Client: The target is a YceI family protein from Actinomycetota. Its site mixes aromatic and aliphatic side chains with scattered charges, so how can a helical minibinder cover the greasy parts while satisfying the polar ones?

The target sequence is: MATATQPLSGVYSVDPVHSSFGFAVKYMGVTTFKGTLDDVDATLTVTDGVAQLDGAAVVESISIRTPEQFRQHVLGDEFFAVEQHPHVTFSSDSVTLADDGSVTVGGRLTIRGVTKPVTATGTWSPEAELFGQRKAALAIAATVDRTDFGLNWNADLPTGGKALADDVTLTIELTLVAQGAGAGD

The starting binder, of 71 residues, is: NELLAELKELQRKEAIQDRNFELLMESLEKQGGDDPKIKKKMFIHKYMYENAKDELERQMEEVIEEMERQQ

A model of the two together, with the target as the first chain:
Amino acid sequence: MATATQPLSGVYSVDPVHSSFGFAVKYMGVTTFKGTLDDVDATLTVTDGVAQLDGAAVVESISIRTPEQFRQHVLGDEFFAVEQHPHVTFSSDSVTLADDGSVTVGGRLTIRGVTKPVTATGTWSPEAELFGQRKAALAIAATVDRTDFGLNWNADLPTGGKALADDVTLTIELTLVAQGAGAGD
Amino acid sequence: NELLAELKELQRKEAIQDRNFELLMESLEKQGGDDPKIKKKMFIHKYMYENAKDELERQMEEVIEEMERQQ
């Protein structure tokens, strides 16, 4: 059972089984093409009330597994160019964990070797003891323009507009496990 | 009522997506159906379309199931 909730302090590492990096983009003007990067790592460090979030997702872990030709297109030079840019990475400039459970994260996102500022918002939960572990949670989302990162693959629709929107919604859910014996004791 | 409106909106999106996909495939075929580059583009869009359609159908199934629970 949870013994007490506490503000975050110390170092937290992601539990990859209970964490996710998702993306969604409008397709054919009205529907959604979705996927994930399944190999995610992150660290949240809170020192004297100042939080720093750093993360990485492995491009080759993309949920597009078959057919091979589709997977190779997405991993290839027309899209992620995985051989030159194997990771999507993030480093925060600010993390504001508000008492009402909201969070705002500002920082630098790197995709395909291009680094751009991004702001993500969402919710966080204070540290609680669950099943013998000290855990917190962070669920954030951001919208980015994929063409800013050189992800330009598309097609013109005969009815007008493009097959893929430029805006991509990134949804990141992190289960954060406190590190070290004295961190949450 | 709110769920019925949601289902109708999903059905409208499905019809628009299907039409846009059909027209895109016809357009690509006319541009050069023998060209390997065009064939690859058609192949990729087919799989993206199927992914998006599967998600849309999943959403419609959830709405229908919730409507049945509320009756």

Consultant: All structures and outcomes here are computed predictions, and real binding may differ. Each variant is compared with the parent sequence, the best design so far. Replaced residues belong to the binder, and the partners they touch belong to the target.

Client: What about arginine in place of Lys30, a first-helix residue with no lasting target contact?

Consultant: The predicted effect is neutral. Arginine finds no steady partner either, so lysine stays.

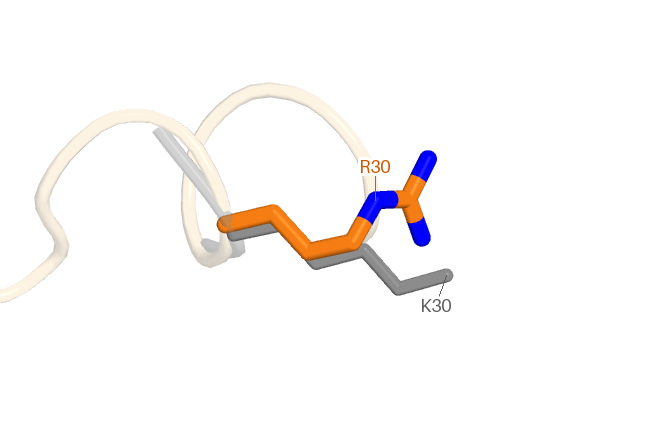
Arginine (orange) in place of Lys30 (gray), with no target residue (otherwise blue) near enough to draw. These views use one predicted model apiece and draw its polar contacts as dashes; the text goes by what most predictions agree on, which may be fewer bonds.

Client: On the second helix, Lys40 touches His73 and forms a salt bridge with Glu78, while Met48 nestles among Tyr27, Phe33, Phe70, Trp153 and Leu164. What about glutamate in place of Lys40 and glutamine in place of Met48?

Consultant: The pair is predicted to diminish binding. Glutamate faces the like charge of Glu78, and glutamine loses Leu164 while putting a polar amide among aromatic rings. Either could be responsible.

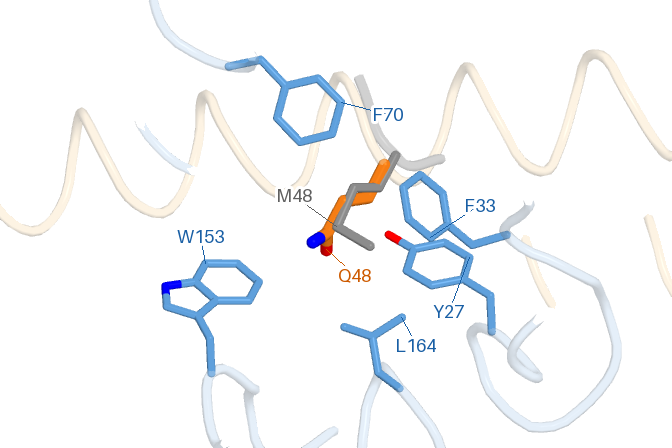
Glutamine in place of Met48, with target Tyr27, Phe33, Phe70, Trp153 and Leu164.

Client: And phenylalanine in place of Tyr47, which rests against Pro67 and Phe70?

Consultant: Predicted binding is about unchanged, and tyrosine stays. Phenylalanine keeps both contacts, suggesting that the hydroxyl adds little.

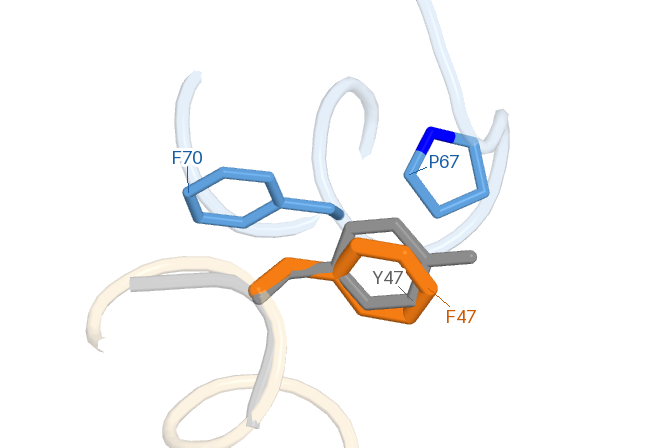
Phenylalanine in place of Tyr47, with target Pro67 and Phe70.

Client: Ile44 lies against Phe70, His73 and Trp153. What does lysine in its place do?

Consultant: That variant is predicted to bind far more weakly. Lysine loses Phe70 and pairs with Glu78 at the expense of binder Lys40. A charge probably suits this hydrophobic patch poorly.

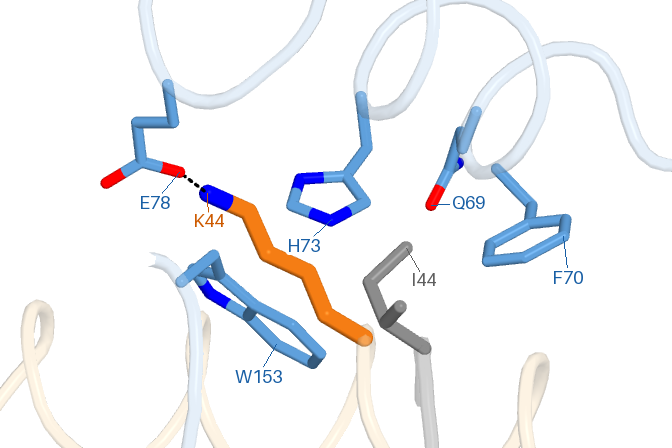
Lysine in place of Ile44, with target Phe70, His73, Glu78 and Trp153.

Client: His45 hydrogen-bonds to Tyr27 and touches Trp153 and Ala155; Glu55 forms a salt bridge with Lys34. What about phenylalanine in place of His45 and glutamine in place of Glu55?

Consultant: They are about level with the parent sequence by the score, and neither is kept. Phenylalanine reaches Asn154, Ala163 and Leu164 but loses the side-chain hydrogen bond, and glutamine gives up the salt bridge. Gains and losses may cancel.

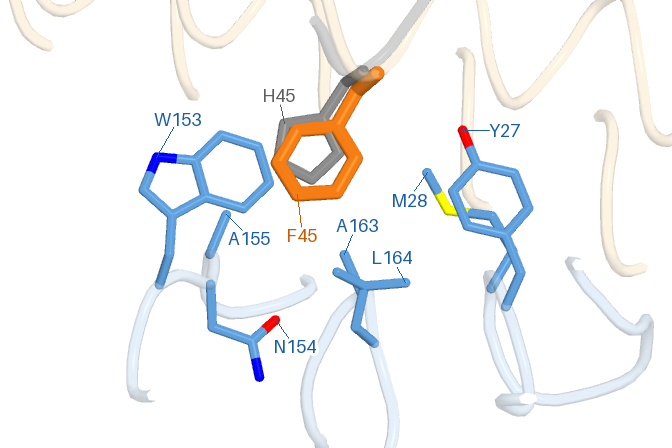
Phenylalanine in place of His45, with target Tyr27, Trp153 and Leu164.

Client: And phenylalanine in place of His45 alone?

Consultant: Again the predicted effect is neutral, so histidine stays. Broader packing seems to offset the lost hydrogen bond, and the comparison suggests that the Lys34 salt bridge contributes little.

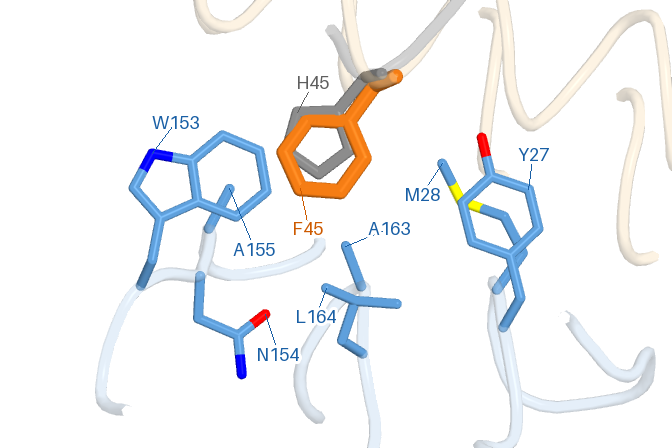
Phenylalanine in place of His45, with target Tyr27, Asn154 and Ala163.

Client: What about asparagine in place of that same His45?

Consultant: This is predicted to boost binding, and it enters the parent sequence. Asparagine keeps the hydrogen bonds to Tyr27 and the Trp153 contact. Its smaller size may let the helix settle, since binder Phe43 now reaches Phe70 and binder Met48 reaches Phe79.

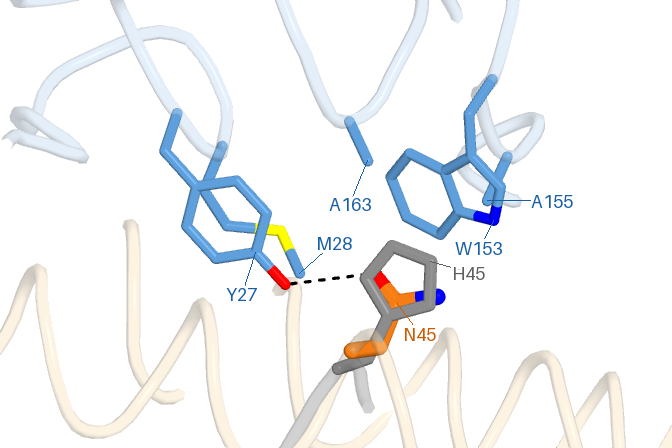
Asparagine in place of His45, with target Tyr27, Trp153 and Ala155.

Client: Ile44 now touches His73, Phe79 and Trp153, and Glu55 still pairs with Lys34. How do leucine in place of Ile44 and aspartate in place of Glu55 fare?

Consultant: The variant is predicted to bind more tightly, and both are carried forward. Leucine adds Phe70, while aspartate preserves the salt bridge. Leucine's branching may fit the aromatic patch better, though the two effects cannot be separated.

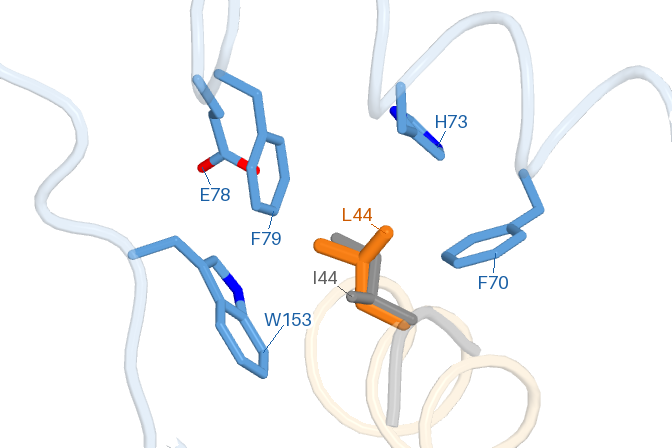
Leucine in place of Ile44, with target Phe70, His73, Phe79 and Trp153.

Client: On the first helix, Lys13 leans on Val30. What about leucine in its place?

Consultant: The design is much less likely to bind, by the model. Leucine still touches Val30, and although a few distant contacts slip, the contacts do not explain so large a drop.

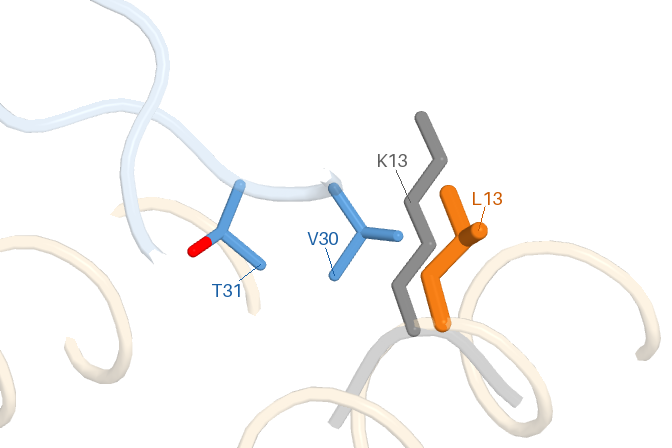
Leucine in place of Lys13, with target Val30 and Thr31.

Client: And threonine in place of Asn20, which hydrogen-bonds to Thr159 and the backbone of Met28?

Consultant: Predicted binding hardly moves, so asparagine stays. Threonine loses those bonds but lies against Met28 and Leu157, which may compensate.

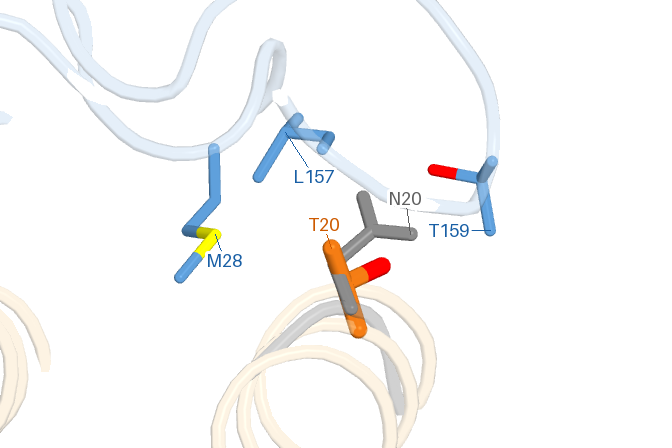
Threonine in place of Asn20, with target Met28, Leu157 and Thr159.

Client: What about tryptophan in place of Asn20, with asparagine in place of Lys41, which touches Ala155?

Consultant: The predicted effect is strongly negative. Tryptophan meets Leu157 and Thr159 without the hydrogen bonds, and asparagine only grazes Trp153 and Ala155. Since threonine also lacks those bonds, tryptophan's bulk or the loss of lysine seems a likelier cause.

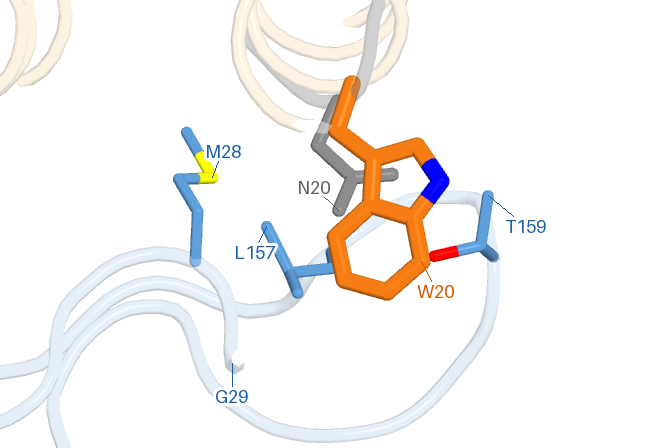
Tryptophan in place of Asn20, with target Met28, Leu157 and Thr159.

Client: Gln17 touches Met28 and hydrogen-bonds to Thr31; Leu24 meets Ala155, Leu157 and Pro158 in a target loop. What about tyrosine in place of Gln17 and methionine in place of Leu24?

Consultant: That variant is far inferior by the score. It cannot be placed reliably on the target, so there are no contacts to explain why.

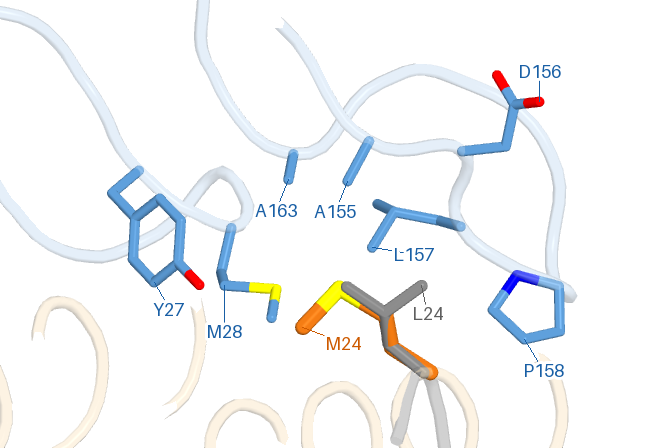
Methionine in place of Leu24, with target Ala155, Leu157 and Pro158.

Client: Suppose isoleucine returns in place of Leu44 in the aromatic patch, and histidine in place of Asn45 beside target Tyr27?

Consultant: The reversal is predicted to diminish binding. Isoleucine loses Phe79, histidine regains Ala155, and binder Phe43 leaves Phe70 and His73. Binder Asp55 is still present, so it apparently cannot sustain the earlier gains alone.

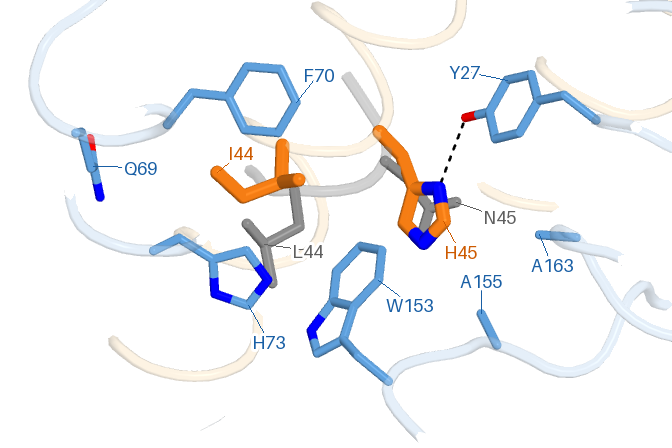
Isoleucine and histidine in place of Leu44 and Asn45, with target Tyr27, Phe70 and Trp153.

Client: Ser27 brushes Pro158, Met48 sits among the target's aromatics, and Asp55 pairs with Lys34. What about threonine in place of Ser27, arginine in place of Met48 and glutamate in place of Asp55?

Consultant: Binding is far less likely, by the model, and no dependable arrangement emerges. Burying arginine's charge is a plausible cause, but it is not isolated.

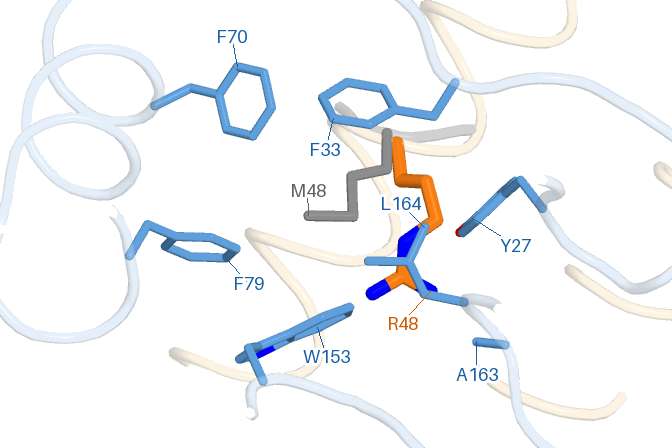
Arginine in place of Met48, overlaid on the parent's pose, with target Tyr27, Phe33, Phe70 and Trp153.

Client: Leu24 meets the Leu157 loop, Asn45 bonds to Tyr27, and Tyr47 covers Pro67 and Phe70. What about arginine, tyrosine and isoleucine in their respective places?

Consultant: This variant is predicted to bind much more weakly, and in a different pose. Arginine bonds to Ser13, Thr43 and Asp41, tyrosine skims the latter two, and isoleucine meets His87. Together they probably spoil the original fit.

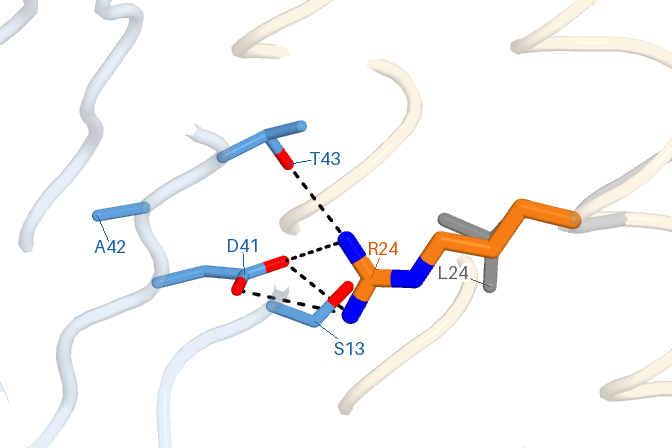
Arginine in place of Leu24, with the old binder overlaid on the new pose, beside target Ser13, Asp41 and Thr43.

Client: And glutamine in place of Lys13, beside target Val30, with glutamine in place of Glu61, which has no stable partner?

Consultant: The predicted effect is sharply negative. Gln13 keeps Val30 and Gln61 stays free, while binder Leu44 loses Phe79 and binder Asn45 loses Trp153. Both variants lacking Lys13 fare badly, hinting that its charge matters, though no salt bridge to the target explains this.

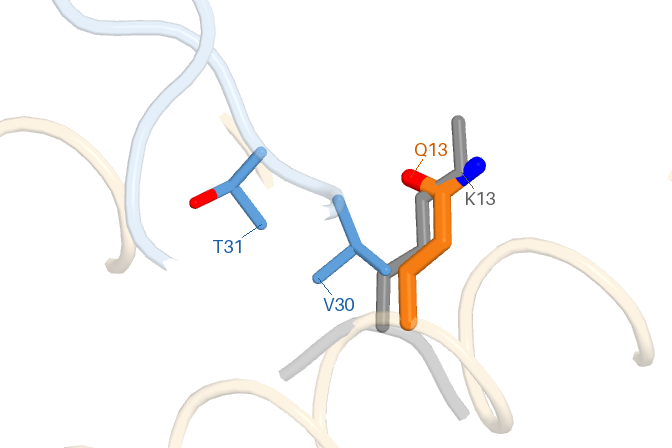
Glutamine in place of Lys13, with target Val30 and Thr31.

Client: Asn45 and Ala52 both contact Tyr27. What about leucine in place of Asn45 and tyrosine in place of Ala52?

Consultant: They are predicted to diminish binding greatly. Leucine loses the side-chain hydrogen bond, tyrosine lands on Thr31, and binder Lys13 and Ile16 leave Val30. Phenylalanine at 45 is tolerated without that bond, so crowding by tyrosine may be the larger problem.

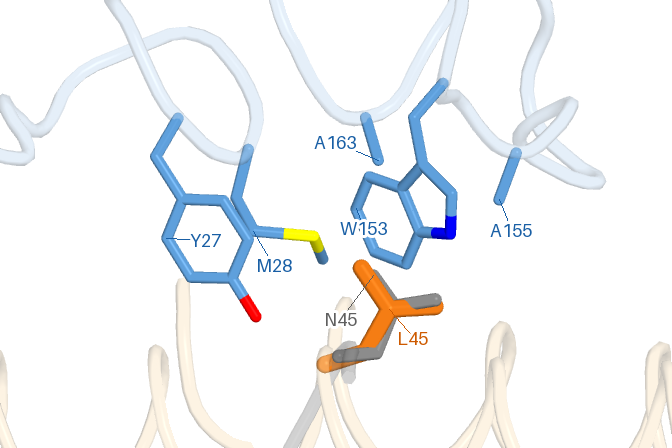
Leucine in place of Asn45, with target Tyr27 and Trp153.

Client: Gln17 contacts Met28 and Thr31, Tyr47 meets Pro67 and Phe70, and Tyr49 touches Tyr27. What about histidine in place of Gln17, glutamine in place of Tyr47 and alanine in place of Tyr49?

Consultant: The variant is superior by the score and becomes the parent sequence. Histidine keeps the Thr31 hydrogen bond and trades Met28 for Tyr27, while glutamine and alanine retain their predecessors' partners. Alanine may make room for histidine, but no single replacement can take the credit.

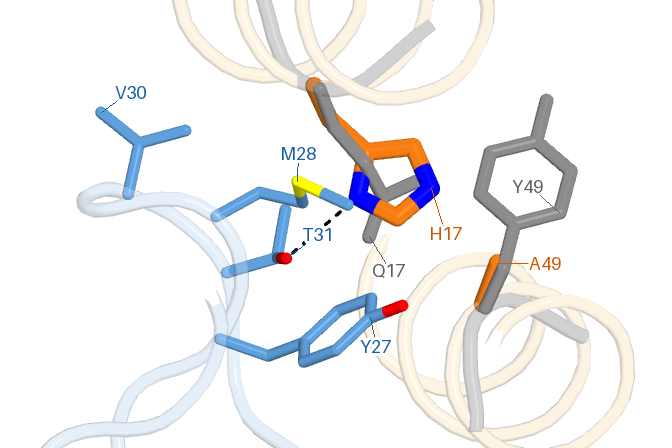
Histidine and alanine in place of Gln17 and Tyr49, with target Tyr27, Met28 and Thr31.

Client: Which design is best overall?

Consultant: That one, which has a confidently modelled interface and is predicted to bind far more tightly than the start: NELLAELKELQRKEAIHDRNFELLMESLEKQGGDDPKIKKKMFLNKQMAENAKDDLERQMEEVIEEMERQQ

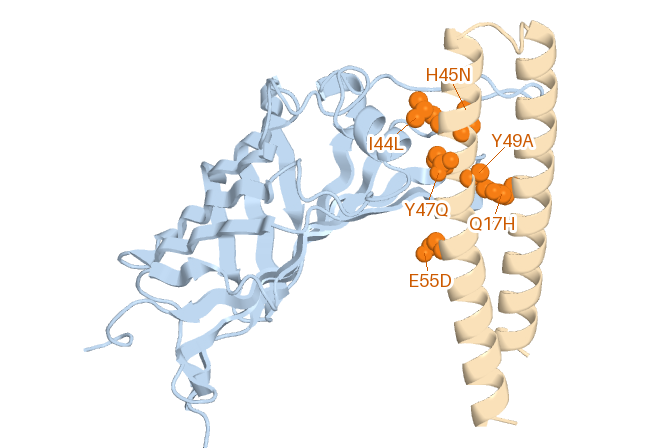
The final complex, with the target pale blue, the binder pale orange and changed side chains as orange spheres.

Client: So what does this target want from a binder?

Consultant: The predictions favor aliphatic side chains at the center, with binder Leu44 and Met48 against the target's aromatic patch and binder Phe43 alongside. Nearby they favor compact hydrogen-bonding residues: Asn45 for target Tyr27 and, as part of a combination, His17 for target Thr31. They also favor keeping binder Lys13, Leu24 against the loop, Lys40 opposite target Glu78, and small residues at 49 and 52. Positions 20, 47 and 55 tolerate some variety. They argue against charge at 44 and, less certainly because the replacements come in groups, against polar residues at 48, an acid at 40, and large rings at 20 or 52.